Side-chain substitutions at an antibody interface with a DUF3426 domain

The surface covered by this antibody Fv consists of several β-strands and an adjoining loop, where hydrophobic side chains lie among polar and charged ones. It belongs to a DUF3426 domain-containing protein from Streptomyces shenzhenensis.

Target sequence: MGSAVIAALLLNGCADGRAPRPVDSAAATPVEVSGYGTERREGRLVFSAEYTIRNTTRAPVAYKIAFAFLDGDGLASDLKWVSRTVLAGHVDDGTVWIPWEGRQGTGGVAVTEVHQTPL

Starting design: VH: QVQLVQSGAEVKKPGASVKVSCKASGYTFTDFSIHWVRQAPGQGLEWMGRIVTKVPFTKYAPRLQDRVTMTRDTSTSTVYMELSSLRSEDTAVYYCARDDNENGDYWGQGTTVTVSS VL: DVVMTQSPLSLPVTLGQPASISCKSSQSLVDDEGNLQLNWFQQRPGQSPRRLIYWGSFRDSGVPDRFSGSGSGTDFTLKISRVEAEDVGVYYCMQDKQDPDTFGQGTRLEIK

Here is the predicted structure of the unmutated complex.
């Protein structure tokens, strides 16, 4: 499947005062983006982001999450939605991706909405 | 306590524009998108679009895309909906709304816009 | 656009009796995770709408358990097990699987 994603994760490059957009990860507490970059999936070049969902509650939770892949101007052309159910007290990892068109993702990946449904 | 408070009623002539505000309070403004929904007199609900508050992103109903613009001001926790080239069929109550599966939805009180010659 | 069709459009009900409202979508509302992207709203006279049901069958906080939603794919039902006077209003189904979000035409519930 994807290989060398670790090298692309270093392109998250906005480690310190170089964050090009205020992507406020504090607002998406149960969901965090751990890295992003280009990779190849099924012969297609994509821009992917890895994320972690932490369910700190005592119930299974169904999450519906929106990701924005930002260009260098901080704009996204669409949102990418993901749904995942995470057991009580568990951490779940996943990957979300878009076709690579040269721009989207280079400004970072934001979690724009997190909807939670306790089950 | 979550509240969405909208600007007051407007009376407009055909061809004009209207800009309705929706001020949010009681939650972290950038955590949730705001939707706009309108309701013509005696009619059902029509989704107009949504605006993401964390980053610049909007999605509009295709029927309205050429005439609607939504903006947000994170410093005042306020979203705006502007509808241009008004017609009589734009006479409606305009609502802003925020939803959350965990805690339910919240709606503004509605803003009546009347378009008449 | 996904077309949402409600029936009946007018629903007179005797107080204390059950009520049932049907909604049909022109496309499946099941997402990739198997969740139904179907909501039910209530609008009491003179008020803003209020969501009652999300994901086809989950009640929002504070919604009485006499309200229940069910359905699959393209056919959905809102039931009220015993209608009370406060239930008078218009009920809308709405899909949010595919942009644009679309509502049914509404069902007006009245006490006869």
């Amino acid at each position: 499947m994807g290989s060398a994603v670790i090298a692309a994760l270093l392109l998250n490059g906005c480690a310190d005062g170089r964050a090009p957009r205020p992507v406020d990860s504090a607002a998406a507490t149960p969901v965090e983006v751990s890295g992003y970059g280009t990779e190849r999936r099924e012969g297609r070049l994509v821009f992917s982001a890895e994320y972690t969902i932490r369910n700190t509650t005592r119930a299974p939770v169904a999450y519906k999450i929106a990701f924005a892949f930002l260009d260098g101007d901080g704009l996204a052309s669409d949102l990418k939605w993901v749904s995942r159910t995470v057991l009580a007290g568990h951490v779940d990892d996943g990957t979300v991706w878009i076709p690579w068109e040269g721009r989207q993702g280079t400004g970072g990946v934001a979690v724009t909405e997190v909807h939670q449904t306790p089950l | 306590q979550v509240q969405l408070v909208q600007s007051g009623a407007e009376v407009k002539k055909p061809g004009a524009s209207v800009k309705v505000s929706c001020k949010a309070s009681g939650y972290t403004f950038t955590d949730f998108s705001i939707h706009w929904v309108r309701q013509a007199p005696g009619q059902g609900l029509e989704w107009m679009g949504r605006i993401v508050t964390k980053v610049p992103f909007t999605k509009y109903a295709p029927r309205l895309q050429d005439r609607v613009t939504m903006t947000r001001d994170t410093s005042t926790s306020t979203v705006y909906m502007e509808l241009s080239s008004l017609r009589s069929e734009d006479t409606a109550v305009y609502y802003c709304a925020r939803d959350d599966n965990e805690n339910g939805d919240y709606w503004g009180q509605g803003t009546t816009v009347t378009v008449s010659s | 656009d996904v077309v949402m069709t409600q029936s009946p459009l007018s629903l007179p009900v005797t107080l204390g009796q059950p009520a049932s409202i049907s909604c049909k979508s022109s496309q499946s509302l099941v997402d990739d995770e198997g969740n139904l992207q179907l909501n039910w709203f209530q609008q009491r006279p003179g008020q803003s709408p209020r969501r009652l049901i999300y994901w086809g069958s989950f009640r929002d906080s504070g919604v009485p358990d006499r309200f229940s939603g069910s359905g699959s794919g393209t056919d959905f039902t809102l039931k009220i097990s015993r209608v009370e006077a406060e239930d008078v209003g218009v009920y809308y189904c709405m899909q949010d699987k595919q942009d644009p979000d679309t509502f049914g035409q509404g069902t007006r519930l009245e006490i006869k």

All structures and binding changes described here come from computation, not laboratory measurement. Numbering is sequential along each chain, and antibody residues are marked VH or VL, while unmarked residues belong to the target. Each mutant is built on and compared with the baseline, the best design so far.

The first mutant has valine in place of VH Asp99, a CDR-H3 residue close to the likewise negative Glu113. Predicted affinity increases, and this becomes the baseline. Valine only grazes His115, but VH Asp100 gains a hydrogen bond to it, while VL Gln37 loses one to Lys64. Relief of charge repulsion is the likely benefit.

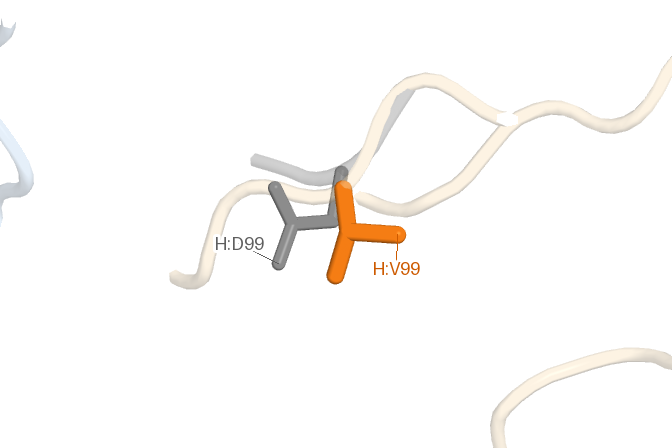
VH Asp99 to valine, with the old binder overlaid on the new pose, the old side chain gray and the new orange; target residues, blue elsewhere, are too distant to appear. Only one of the repeated predictions is pictured each time, with dashes for its possible hydrogen bonds; the text counts only contacts that most of the models share.

Lysine in place of VH Arg50 alters a CDR-H2 residue in faint contact with Trp81 and Glu113. Predicted affinity is essentially unchanged, so arginine stays. Lysine forms a salt bridge with Glu113, perhaps offset by contacts lost elsewhere with His115 and Thr117.

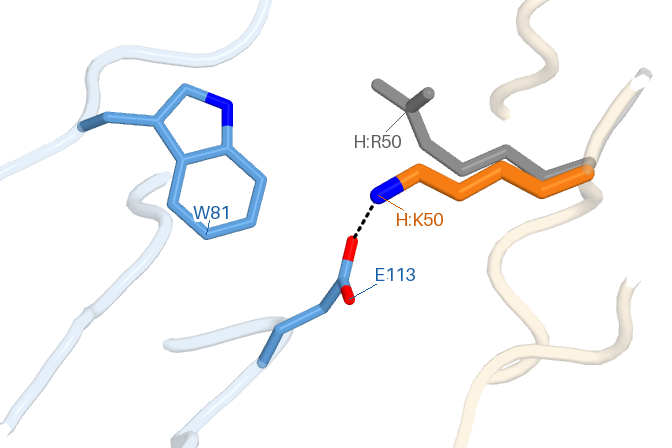
VH Arg50 to lysine, beside target Trp81 and Glu113.

Isoleucine in place of VH Val55, which rests against Leu70 and Thr112, is paired with phenylalanine in place of VH Asn101, which hydrogen-bonds to Thr117. The pair is predicted to destabilize the complex greatly. Isoleucine keeps only Thr112, and phenylalanine lies against His115. Losing either the hydrogen bond or the Leu70 contact could be responsible.

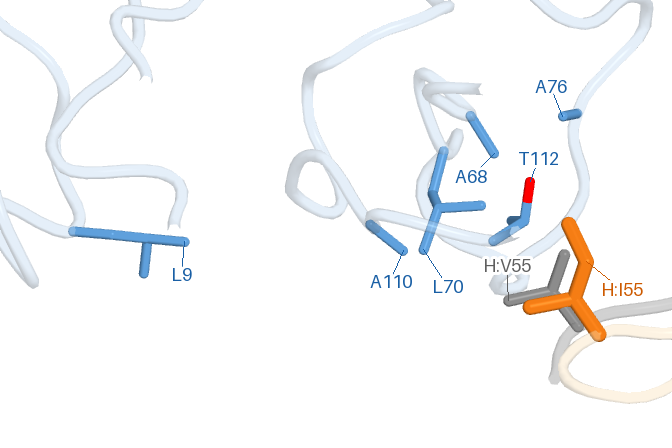
VH Val55 to isoleucine, with target residues including Leu70 and Thr112.

The next mutant has leucine in place of both VH Phe32 and VL Lys97, neither in steady contact with the target. It is predicted to stabilize the complex, and both substitutions are kept. VH Leu32 merely brushes Val114 and His115, and VL Leu97 makes no lasting contact, so the contacts do not explain the gain.

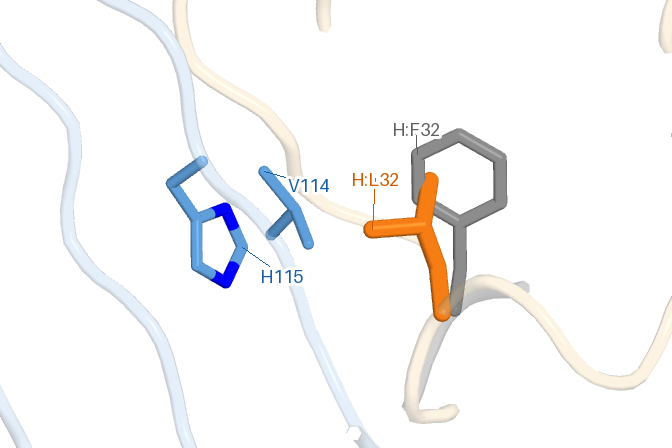
VH Phe32 to leucine, near target Val114 and His115.

VH Lys54 hydrogen-bonds to the Val111 backbone and touches Thr112, while VL Phe58 covers Thr117 and Leu119. With serine in place of the lysine and tryptophan in place of the phenylalanine, predicted affinity decreases sharply. Serine scarcely reaches Thr112, tryptophan retains only Leu119, and VH Val55 leaves Leu70. Contacts gained elsewhere with Thr117 and Leu119 apparently cannot compensate.

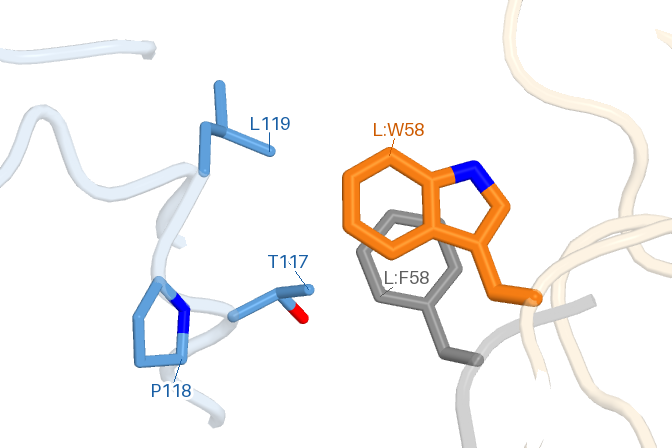
VL Phe58 to tryptophan, with target Thr117, Pro118 and Leu119.

Another mutant combines phenylalanine in place of VH Val55 (against Leu70 and Thr112), asparagine in place of VH Val99 (grazing His115) and serine in place of VL Trp55 (against Ala62 and Thr117). Predicted affinity decreases. Phenylalanine adds Ala110, but VH Pro56 loses Leu75, and the small serine makes no steady contact. The lost packing probably outweighs the addition.

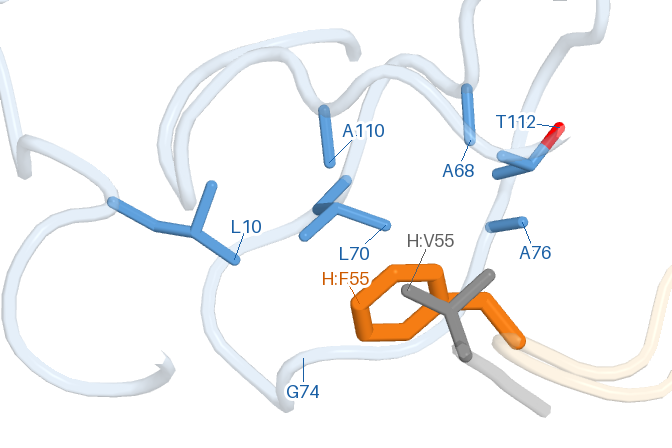
VH Val55 to phenylalanine, with target residues including Leu70, Ala110 and Thr112.

Glutamine in place of VH Val55 changes the same contact with Leu70 and Thr112, this time alone. It is predicted to destabilize the complex. Glutamine also reaches Ala68, but VH Pro56 again loses Leu75, and VH Glu102 loses its backbone hydrogen bond with Gln116. A longer, polar side chain may suit this largely hydrophobic patch poorly and shift the binder.

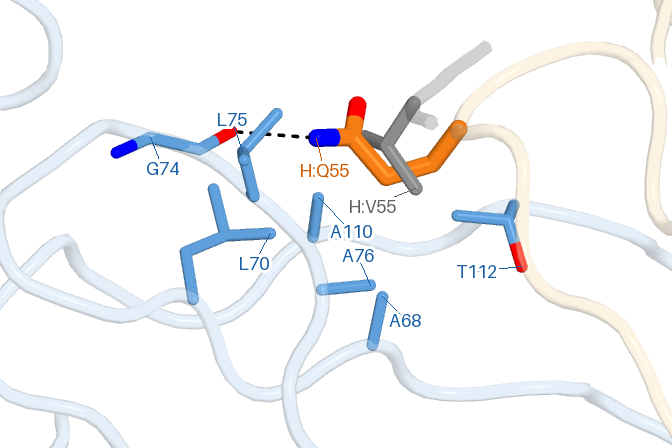
VH Val55 to glutamine, with target residues including Ala68, Leu70 and Thr112.

In CDR-L1, aspartate is tried in place of VL Gln37, now only marginally in contact with Lys64. Predicted affinity increases, and the aspartate joins the baseline. It forms a salt bridge with Lys64, a charge pairing that seems to outweigh the lost contact between VH Val55 and Thr112.

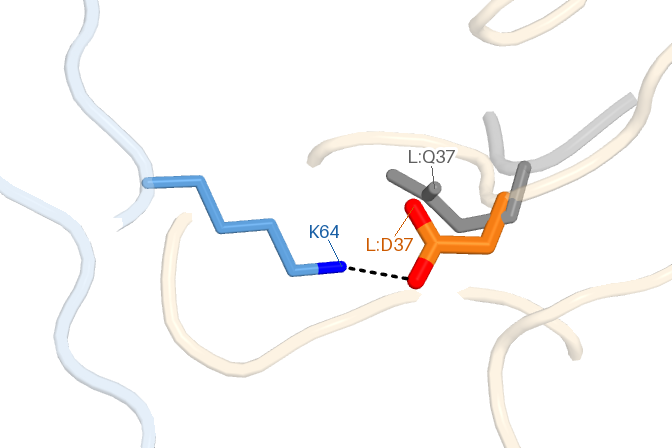
VL Gln37 to aspartate, beside target Lys64.

Histidine in place of VH Leu32, which skims Glu113 through His115, accompanies phenylalanine in place of VL Tyr54, a framework residue against Thr117. Predicted affinity decreases. Phenylalanine preserves its contact, but histidine has no steady partner, and VH Ser33 loses a backbone hydrogen bond to Glu113. A disturbed CDR-H1 is plausible, although the missing tyrosine hydroxyl could also matter.

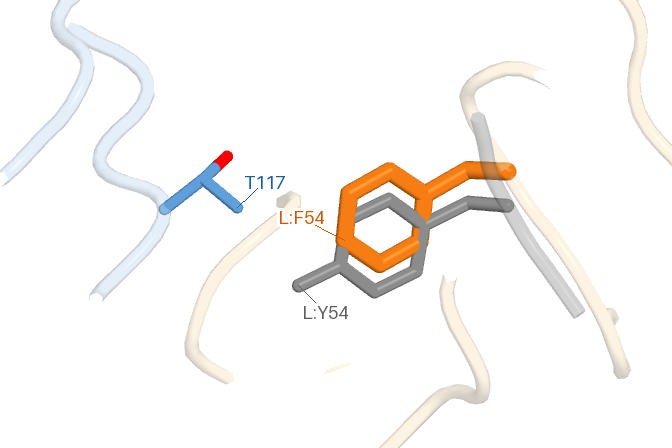
VL Tyr54 to phenylalanine, beside target Thr117.

The following mutant has histidine in place of VL Trp55, which touches Ala62 and Thr117, with phenylalanine in place of VL Asp99 and threonine in place of VL Pro100, CDR-L3 residues lacking steady contacts. Together they are predicted to stabilize the complex, and all are carried forward. Histidine hydrogen-bonds to Thr117, threonine stays unengaged, and phenylalanine settles against Ala66, Leu79, Lys80 and Trp81. Elsewhere, VH Lys59 gains a salt bridge with Asp78, and VL Asp31 and VL Asp96 gain hydrogen bonds to Ser83 and Lys64, respectively. Covering a hydrophobic patch is an attractive explanation, but no substitution is tested alone.

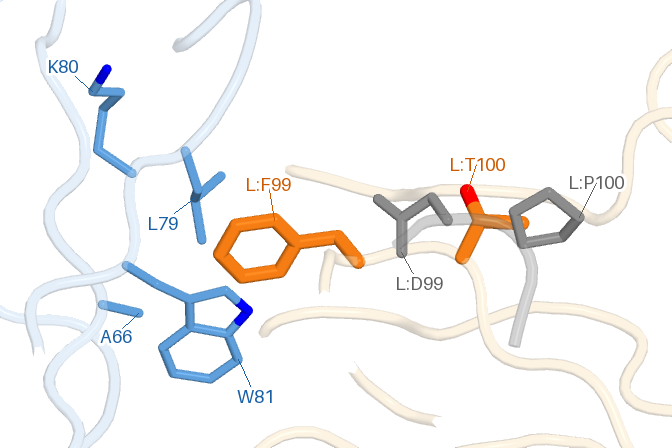
VL Asp99 to phenylalanine and VL Pro100 to threonine, with the old binder overlaid on the new pose, near target Ala66, Leu79, Lys80 and Trp81.

VH Pro56 touches Leu75, and VH Asp100 hydrogen-bonds to His115. With leucine in place of the proline and isoleucine in place of the aspartate, predicted affinity decreases. Both keep their partners, but isoleucine cannot make the side-chain hydrogen bond, and the Asp78 salt bridge disappears. New backbone-mediated bonds to His115 and Gln116 seem insufficient replacements.

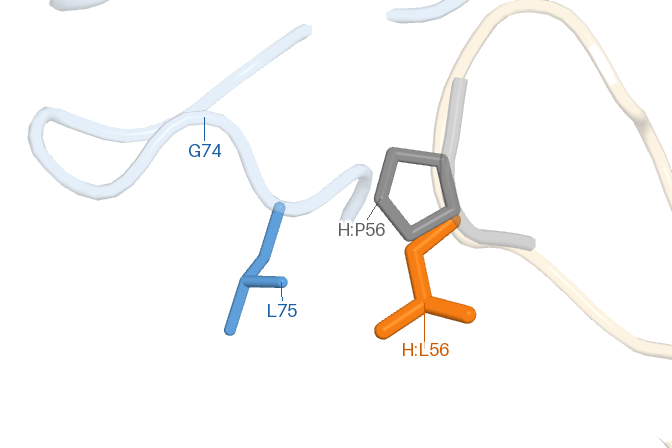
VH Pro56 to leucine, beside target Gly74 and Leu75.

Lysine in place of VH Ser33 and glutamine in place of VL Asp31 alter hydrogen-bond partners of Glu113 and Ser83, respectively. Predicted affinity decreases steeply. The mutant cannot be placed reliably on the target, so contacts offer no explanation. Lysine might be too long here, despite complementing the charge of Glu113.

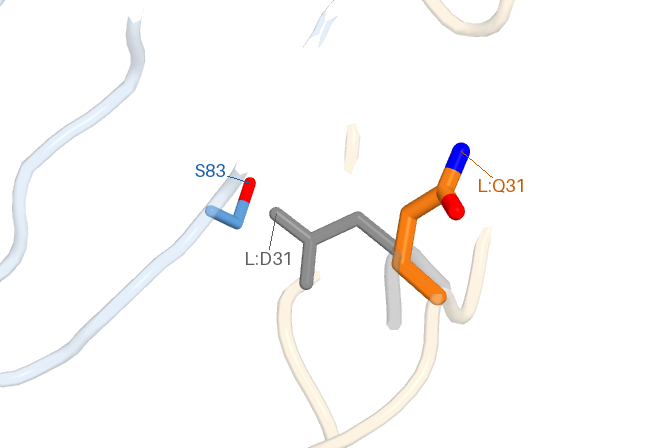
VL Asp31 to glutamine, overlaid on the baseline pose beside target Ser83.

Tryptophan in place of VH Val55, which touches Leu70, comes with serine in place of VH Asn101, which touches His115 and hydrogen-bonds to Thr117. This is predicted to destabilize the complex severely. Tryptophan adds Ala110 and Thr112, but serine keeps only His115, and bonds to Asp78 and Trp81 vanish elsewhere. The bulky ring may displace the binder, and serine may be too short to reach Thr117.

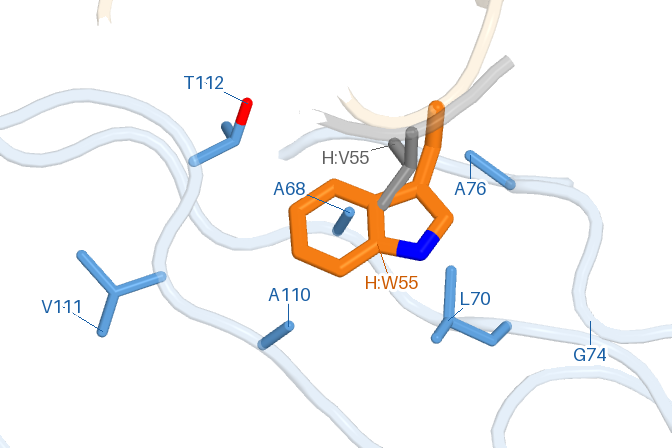
VH Val55 to tryptophan, with target residues including Leu70, Ala110 and Thr112.

A further mutant carries serine in place of VH Lys54 (against Thr112), tyrosine in place of VH Glu102 (backbone-bonded to Gln116 and touching Pro118) and tyrosine in place of VL Phe99 (on the Ala66 and Trp81 patch). The decrease in predicted affinity is large. Serine makes only glancing contacts, VH Tyr102 spreads from Ala62 to Thr117, and VL Tyr99 hydrogen-bonds to Trp81 and the Leu79 backbone but leaves Ala66. Established bonds to Asp78, His115 and Thr117 are lost, probably costing more than the tyrosines supply.

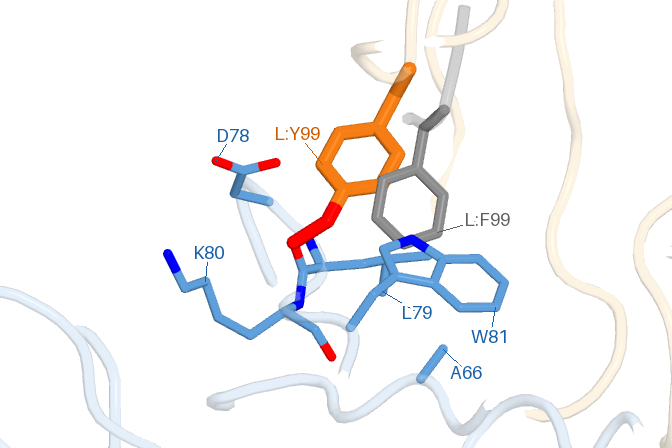
VL Phe99 to tyrosine, with target Ala66 and Asp78 through Trp81.

Leucine in place of VL Glu33 changes a residue that lies along Ser83, Arg84 and Thr85 and hydrogen-bonds to the threonine's side chain and backbone. Predicted affinity decreases. Leucine still touches Ser83 and Arg84, so the penalty probably reflects its inability to bond with Thr85.

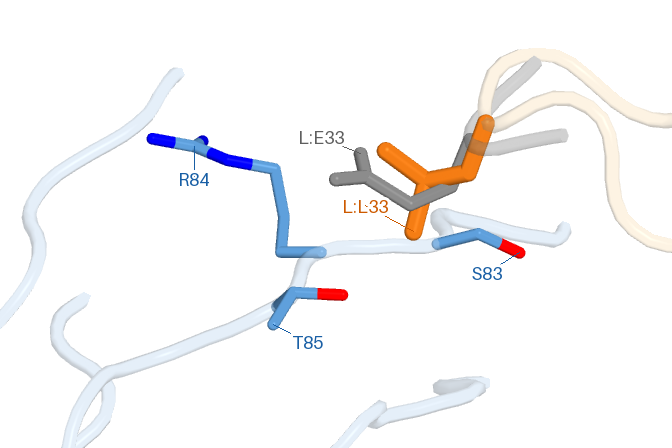
VL Glu33 to leucine, along target Ser83, Arg84 and Thr85.

Lysine in place of VH Ser33 (hydrogen-bonded to Glu113) is combined with leucine in place of VH Pro56 (against Leu75) and asparagine in place of VL Asp37 (salt-bridged to Lys64). The combination is predicted to destabilize the complex greatly. No dependable binding geometry emerges, so crowding by lysine and loss of the charge pair remain conjectures.

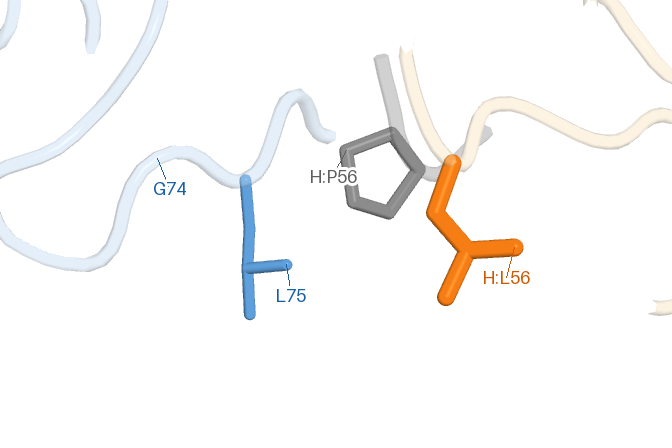
VH Pro56 to leucine, overlaid on the baseline pose near target Gly74 and Leu75.

The best design overall carries VH Leu32 and VH Val99 with VL Asp37, VL His55, VL Leu97, VL Phe99 and VL Thr100. Its predicted affinity is far above that of the starting design, and its interface is modelled with confidence.

Final design: VH: QVQLVQSGAEVKKPGASVKVSCKASGYTFTDLSIHWVRQAPGQGLEWMGRIVTKVPFTKYAPRLQDRVTMTRDTSTSTVYMELSSLRSEDTAVYYCARVDNENGDYWGQGTTVTVSS VL: DVVMTQSPLSLPVTLGQPASISCKSSQSLVDDEGNLDLNWFQQRPGQSPRRLIYHGSFRDSGVPDRFSGSGSGTDFTLKISRVEAEDVGVYYCMQDLQFTDTFGQGTRLEIK

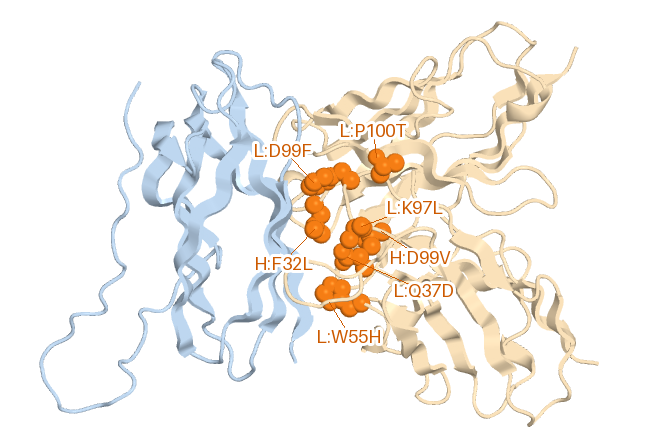
The final complex, with the target pale blue, the binder pale orange and side chains that differ from the start as orange spheres.

The predictions favor a binder that respects this target's charges, with an acid at VL 37 facing Lys64 and a neutral residue such as valine at VH 99 near Glu113. Single substitutions also support glutamate at VL 33 for Thr85 and a compact hydrophobic valine at VH 55 for Leu70.

With less certainty, because the evidence comes from combined substitutions, they favor phenylalanine at VL 99 against Ala66, Leu79 and Trp81, lysine at VH 54 along Thr112, proline at VH 56 on Leu75, and hydrogen bonds from VH Ser33, VH Asp100 and VH Asn101 to Glu113, His115 and Thr117. VH Phe57 covers the loop from Ala76 to Leu79 but is never varied. The predictions disfavor larger residues at VH 55, lysine at VH 33, and trading established hydrogen bonds for additional bulk.